User: The target is a bacterial PIN domain nuclease: MRLLLDTHALIWWVLENPLLSPKASAAIADTANDVLVSAASAWEISIKHKIGKLPPEAVVLAGDVAKAVASGGFVELPVTMIHGQMAGALDGHHKDPFDRMLIAQALCEELTLVSNETRFDTYGVTRLW

The starting design is a 63-residue minibinder: SMTQEEAIIEYIADLLRRKERMLEGPPSEEEKKIIPVIERLVERLKKTLKVAQEERKARERNQ

Folding the sequences together gives this model.
């Protein structure tokens, strides 16, 4: 499978947080899967840290998200113009721009989104949790 | 283009430097929460490094 981590899944993976489901944890650890992390998650982590909204334990990621991603053997997923256009065009009123970008990238690149957010299902994303 | 092993080694070094700076004086309440997280993450990264090194050596033996 080609997996796209949502931002919380990335944070919980790095911190070994038990809020990451056993199914998600097993899928991320399986070397048969390609695990991707969006540049949108790096932006979300960086801005939340800057504005004081990042939990203290997650601060270990804010220093260098790219290094944490590389340390996991994960692949960076850049944001493209097509991703940006898709995110802007999504139906519904999901307000979080980072979530909209992850949904758009999952649709455009045919990725399985690793997320506990059931509201993403209404966009036709394949979701694993 | 950093390898996984190089990324792990550098991340451990960065985390330990951050912990060292926090311990130069009395840690703040926030730092008290972060230090144990750093310690657990470093321990996990050391295990991941060992696995990555063993996998690389196995591939080199099969070439």
């Amino acid at each position: 499978m080609r997996l796209l981590l949502d931002t919380h899944a990335l944070i919980w993976w790095v911190l070994e947080n038990p809020l990451l489901s056993p199914k998600a944890s097993a899928a991320i650890a399986d070397t048969a899967n390609d695990v991707l992390v969006s540049a949108a998650s790096a932006w979300e982590i960086s801005i939340k840290h800057k504005i004081g909204k990042l939990p203290p334990e997650a601060v270990v990621l804010a220093g260098d998200v790219a290094k944490a991603v590389a340390s996991g053997g994960f692949v960076e997923l850049p944001v493209t113009m097509i991703h940006g256009q898709m995110a802007g065009a999504l139906d519904g009123h999901h307000k979080d721009p980072f979530d909209r970008m992850l949904i758009a990238q999952a649709l455009c690149e045919e990725l399985t989104l690793v997320s506990n957010e059931t509201r993403f299902d209404t966009y036709g994303v394949t979701r694993l949790w | 283009s950093m390898t996984q092993e190089e990324a792990i080694i550098e991340y451990i070094a960065d985390l330990l430097r951050r912990k060292e700076r926090m311990l130069e004086g009395p840690p703040s309440e926030e730092e008290k929460k972060i230090i144990p997280v750093i310690e657990r993450l470093v321990e996990r990264l050391k295990k991941t490094l060992k696995v990555a090194q063993e996998e690389r050596k196995a591939r080199e033996r099969n070439q």

Where do they meet?

Reply: The binder's two helices cover a mostly helical site on the target: W13, V14 and E16, a largely hydrophobic patch around P56, V59 and V60, and a stretch from K67 to G73. Every structure and binding outcome here is computed rather than measured.

User: In binder helix 1, Y11 hydrogen-bonds to the target's V60 backbone and rests against its K67 and A68. How does Y11V affect the bound state?

Reply: It is predicted to be strongly destabilised. No reliable binding pose emerges, probably because valine lacks both the ring's reach and the hydroxyl. The starting design remains the current lead.

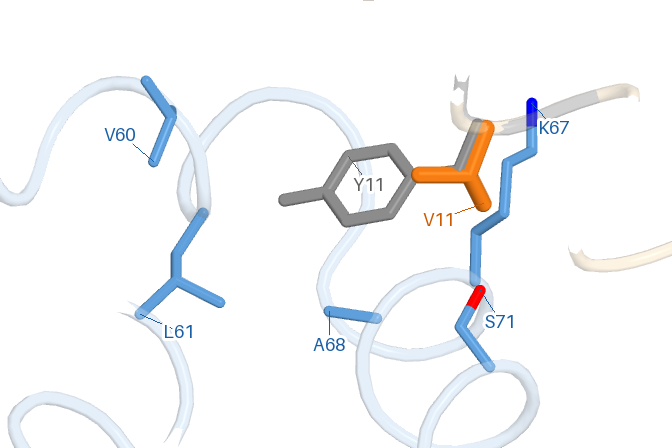
Y11V is overlaid on the earlier pose, with the old side chain gray, the new one orange and target V60, L61, K67, A68 and S71 blue. Throughout, dashed lines are the polar contacts of just the one model drawn; the description keeps to bonds found in a majority of the models.

User: In helix 2, E30 touches target P56, R40 has no steady partner, and T48 grazes target S71. Is E30D/R40D/T48E good or bad news?

Reply: Bad news: predicted binding suffers greatly, so the lead stands. The binder's placement becomes uncertain. The added negative charge may be responsible, but no substitution is tested alone.

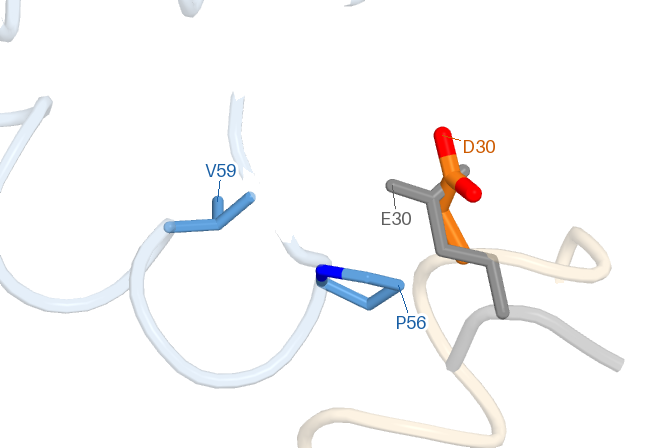
E30D is overlaid on the earlier pose near target P56 and V59.

User: Binder Y11 and R18 both hydrogen-bond to the target backbone at V60, and R18 also at V59. With Y11R/R18Y, is binding tightened or loosened?

Reply: Much loosened, by the prediction, and neither is kept. No dependable pose is found. Swapping the two side chains plausibly disrupts those backbone bonds.

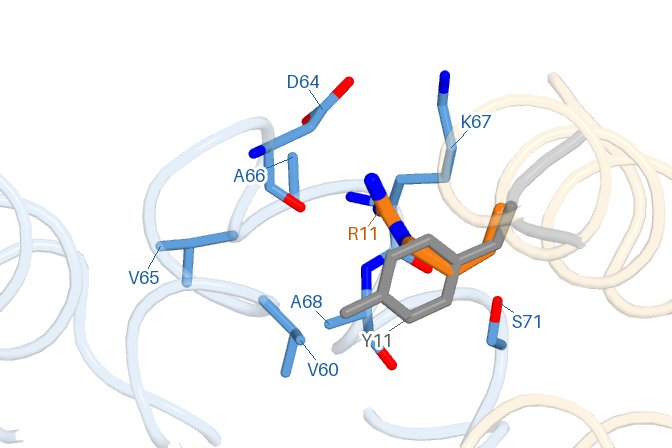
Y11R is overlaid on the earlier pose near target V60, D64, K67 and A68.

User: Along helix 2, E30 touches target P56, V37 sits against target E57 and V60, and E55 has no steady contact. What's the verdict on E30D/V37A/E55Q?

Reply: Favourable: predicted binding improves, and this becomes the current lead. A37 keeps both neighbours, D30 lets go of target P56, and Q55 reaches target T31. Binder Y11 moves its hydrogen bond to target D64, which also forms a salt bridge with binder R18. The smaller alanine may let the helices settle differently, though any of the three could be responsible.

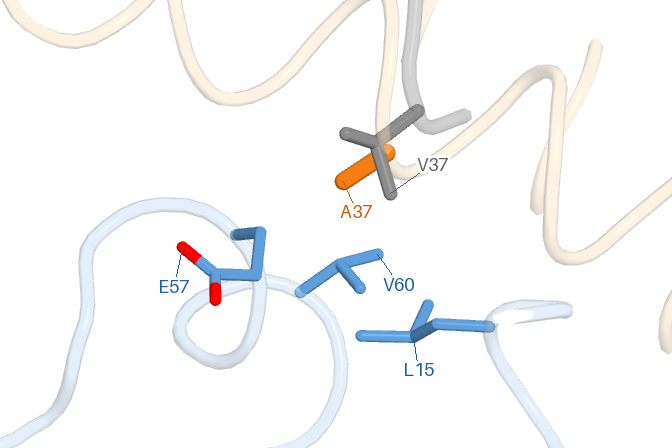
V37A is shown with target L15, E57 and V60.

User: Neither R17 in helix 1 nor K46 in helix 2 steadily touches the target. Is R17A/K46R predicted to be the better binder?

Reply: Yes, predicted better, and both are carried forward. The new residues make no steady contact either, so the contacts don't explain the gain.

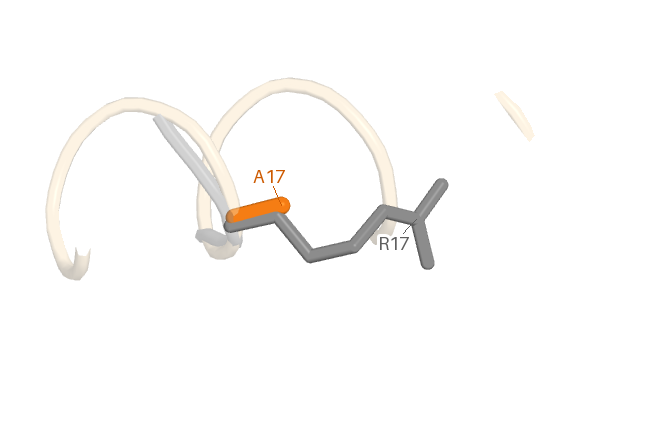
R17A is shown with no target residue close enough to draw.

User: Binder K33 touches target P56. Binder R44 lies against the target's W13, V14 and E16, with a hydrogen bond to the W13 backbone and a salt bridge to E16. What does K33R/R44V do to the bound state?

Reply: It is heavily destabilised in the prediction, and the lead stays. R33 still touches target P56, but V44 only rests against target E16, without the hydrogen bond or salt bridge. That makes R44V the likelier cause, although it isn't isolated.

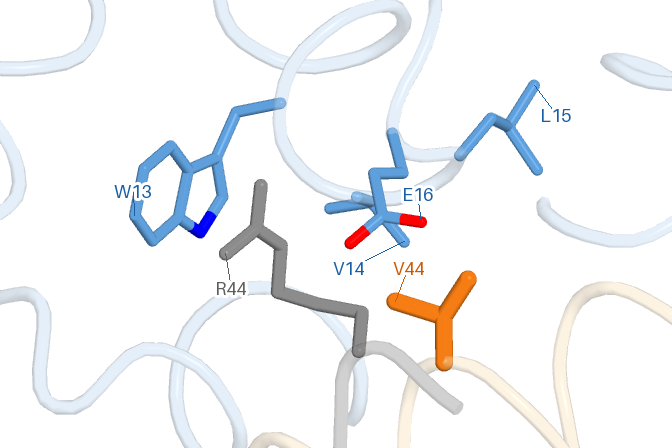
R44V is shown with target W13, V14, L15 and E16.

User: Binder R18 now forms a salt bridge with target D64. Is R18L good or bad news?

Reply: Good news: predicted binding rises, and this is the new lead. L18 only brushes target V59, and binder Y11 also leaves target D64, while binder E10 gains a salt bridge to target K67 and binder Q4 regains packing against target S71. Releasing D64 may let helix 1 sit better elsewhere, so a salt bridge isn't automatically worth keeping.

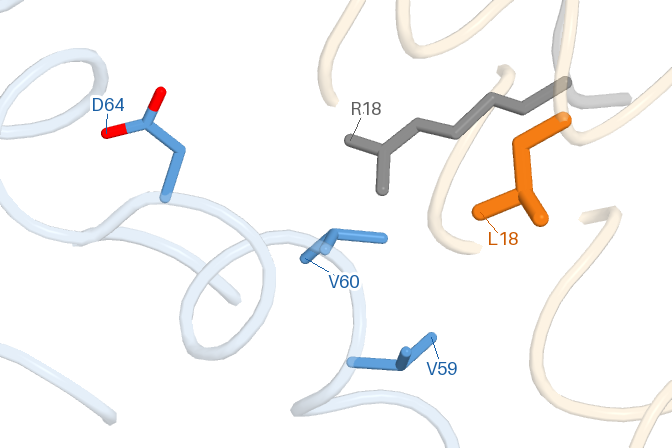
R18L is shown with target V59, V60 and D64.

User: E31 in helix 2 has no steady target contact. Does E31D tighten or loosen binding?

Reply: Seemingly neither, as modelled, so the lead is unchanged. D31 also stays off the target, and shortening it while keeping the charge probably changes little.

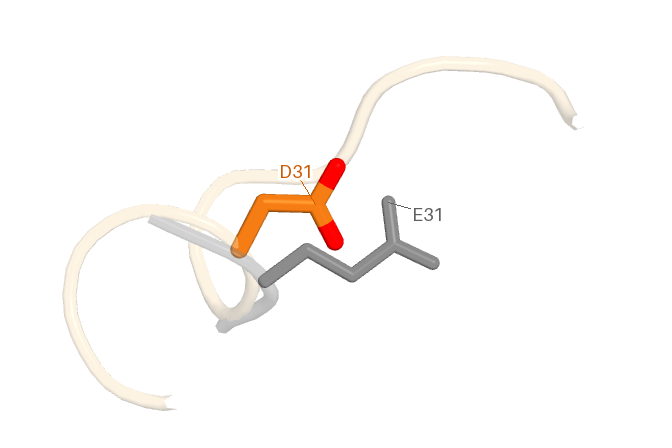
E31D is shown with no target residue close enough to draw.

User: I34 in helix 2 nestles against target P56 and V59. What's the verdict on I34R?

Reply: Unfavourable, with far weaker predicted binding, so it is dropped. R34 keeps only target V59, and target V60 loses its hydrogen bond from binder Y11 and its packing with binder L15. A long, charged side chain seems to suit this hydrophobic patch poorly.

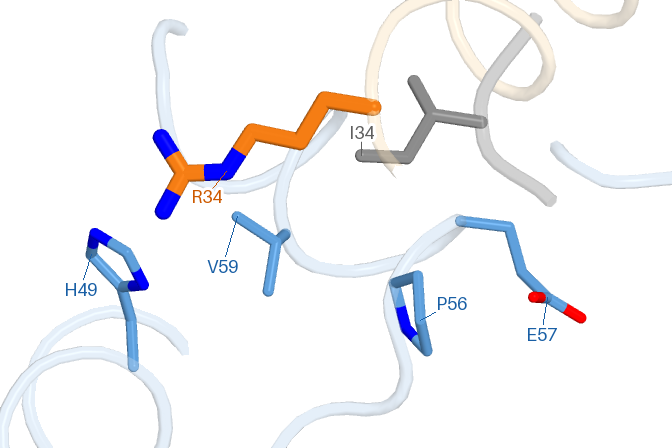
I34R is shown with target H49, P56, E57 and V59.

User: I34T/K50P changes that same isoleucine, plus a helix 2 lysine with no steady contact. Is it predicted to bind better?

Reply: No, predicted comparable, and the lead holds. T34 touches target E57 instead, and binder A7 loses its backbone hydrogen bond to target S71. Threonine, compact and branched like isoleucine, may fit acceptably. Proline usually strains a helix, yet the pair shows no clear cost.

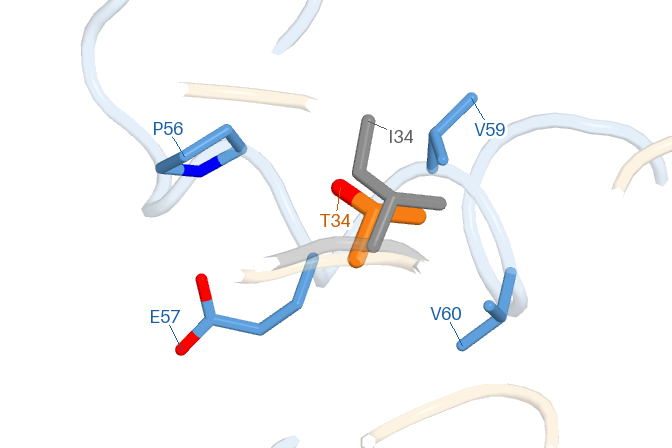
I34T is shown with target P56, E57, V59 and V60.

User: Besides that backbone bond, binder A7 touches target A70, and binder I34 still meets target P56 and V59. How would you characterise the bound state with A7Q/I34L?

Reply: Greatly destabilised, according to the prediction, so neither is adopted. Q7 only skims target A70 and S71, L34 shifts to target V59 and V60, and binder E10 loses target K67. Glutamine may be too bulky where helix 1 approaches so closely, though leucine could contribute.

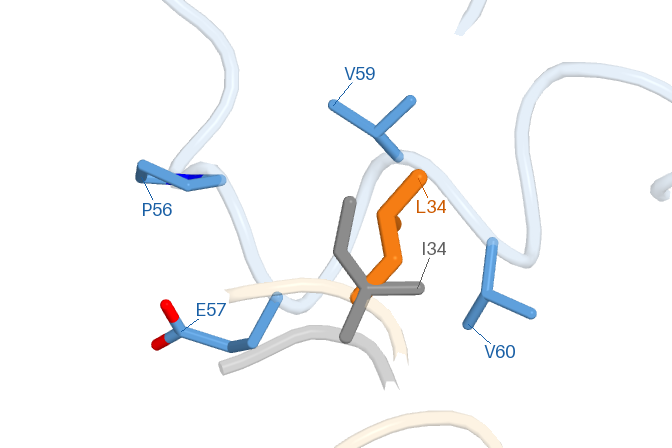
I34L is shown with target P56, E57, V59 and V60.

User: Binder I8 touches target S71. In the current lead, Y11 lies against the target's V60, K67, A68 and S71, and again bonds to the V60 backbone. Is binding tightened or loosened by I8T/Y11L?

Reply: Sharply loosened, as computed, and the lead stays. T8 hardly reaches target S71, and L11 keeps only target K67 and A68. Leucine probably cannot span the site as tyrosine does, though I8T may add to the loss.

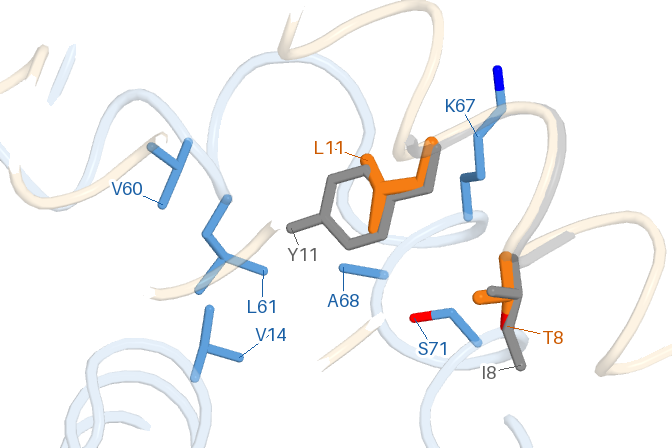
Y11L and I8T are shown with target V60, K67, A68 and S71.

User: Y11E/T48I replaces that tyrosine and the helix 2 threonine that grazes target S71. What's the verdict?

Reply: Unfavourable: predicted binding is far weaker, and the variant is set aside. It has no convincing pose. Glutamate puts a charge where the ring was packed, a likely cost, while the share due to T48I is unknown.

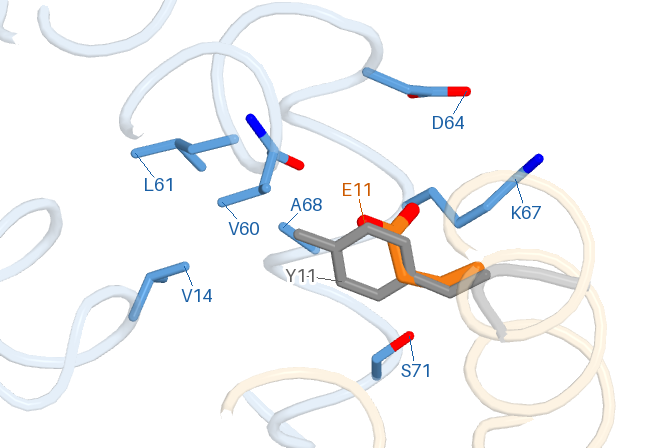
Y11E is overlaid on the earlier pose near target V60, D64, K67, A68 and S71.

User: Binder Q4 hydrogen-bonds to the target's S71 backbone and touches its S71 and G73. Binder I8 also meets target S71, and binder R40 brushes target E16. Is Q4I/I8V/R40H predicted to be better?

Reply: No, predicted far worse, so the lead remains. I4 keeps only target G73, V8 still meets target S71, and H40 hydrogen-bonds to target E16, while binder R44 loses its packing against target V14. Losing the glutamine's backbone bond may outweigh the new one, but the effects can't be separated.

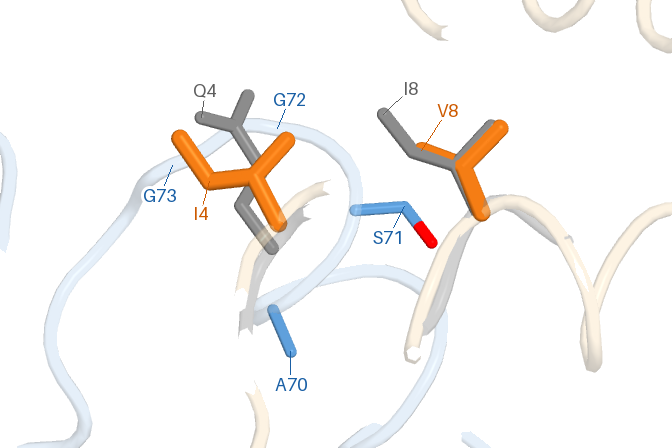
Q4I and I8V are shown with target A70, S71, G72 and G73.

User: E24 in helix 1 and Q53 in helix 2 have no steady target partners. How does E24A/Q53I affect the bound state?

Reply: It is predicted to be essentially unaltered, and the lead is kept. Binder K33 slips off target P56, but both new residues stay outside the interface, which probably explains the tolerance.

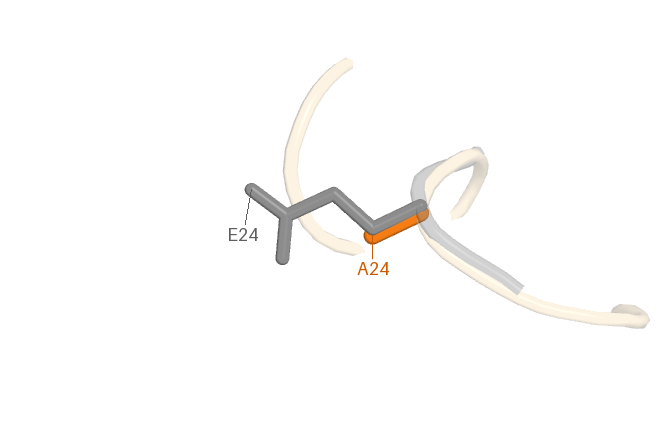
E24A is shown with no target residue close enough to draw.

User: Binder Q4 and Y11 bond to the target backbone at S71 and V60, respectively. Is Q4G/Y11R good or bad news?

Reply: Bad news: binding is expected to suffer badly, so neither is kept. No trustworthy pose appears. Glycine has no side chain to make the bond and can loosen a helix, and arginine is probably a poor substitute for the ring.

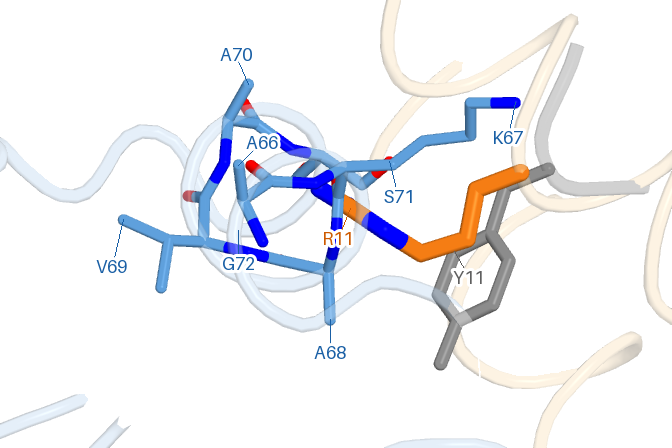
Y11R is overlaid on the earlier pose near target K67, A68, A70 and S71.

User: Binder E10 pairs with target K67, and binder L41 sits against target V14 and V60. Binder R44 bonds to the target's W13 and V14 backbone and pairs with its E16. Does E10Q/L41M/R44Y tighten or loosen binding?

Reply: It loosens predicted binding greatly, and the lead is unchanged. The binder can't be placed with confidence. Removing the charges behind both salt bridges is a plausible cause, and methionine may also fit differently.

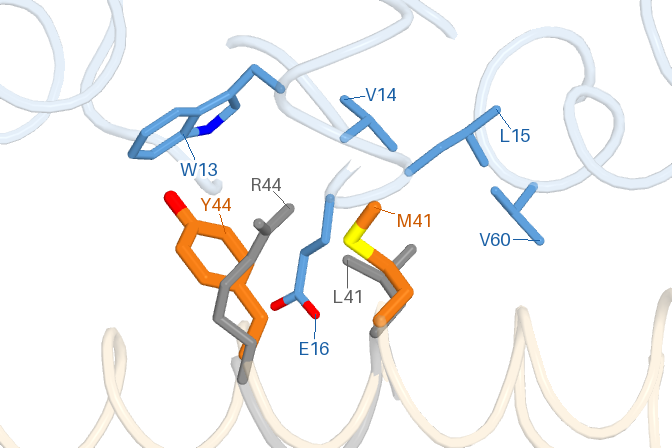
R44Y and L41M are overlaid on the earlier pose near target W13, V14, E16 and V60.

User: Which design is best overall?

Reply: The one carrying R17A/R18L/E30D/V37A/K46R/E55Q, which has a confidently modelled interface and is predicted to bind far better than the start: SMTQEEAIIEYIADLLALKERMLEGPPSEDEKKIIPAIERLVERLRKTLKVAQEQRKARERNQ

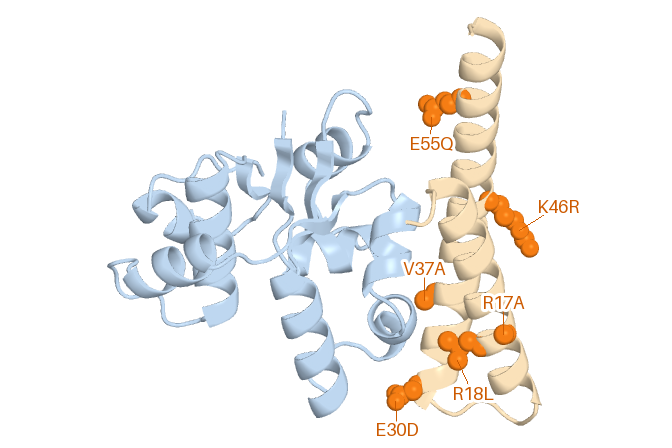
The final complex shows the target in pale blue and the binder in pale orange, with side chains that differ from the start as orange spheres.

User: What does this target want from a binder?

Reply: On helix 1, the predictions favour tyrosine at 11, spanning target V60, K67, A68 and S71 and bonding to the V60 backbone. Every variant replacing it fares far worse. They also favour hydrogen-bonding Q4, small A7 and hydrophobic I8 near target S71, though that evidence comes from combined substitutions. Acidic binder E10 and D14 pair with target K67, and leucine is preferred to arginine at binder position 18.

On helix 2, they favour compact, uncharged residues at 34 and 37 beside the target's P56 to V60 patch. Binder L41, along with L15 from helix 1, covers target V60, and arginine at 44 reaches both target E16 and the nearby backbone. They argue against arginine at 34 and, less directly, against bulk at 7 or removing the polar groups at 4 and 44. Binder positions 24, 31 and 53, away from the interface, appear more forgiving.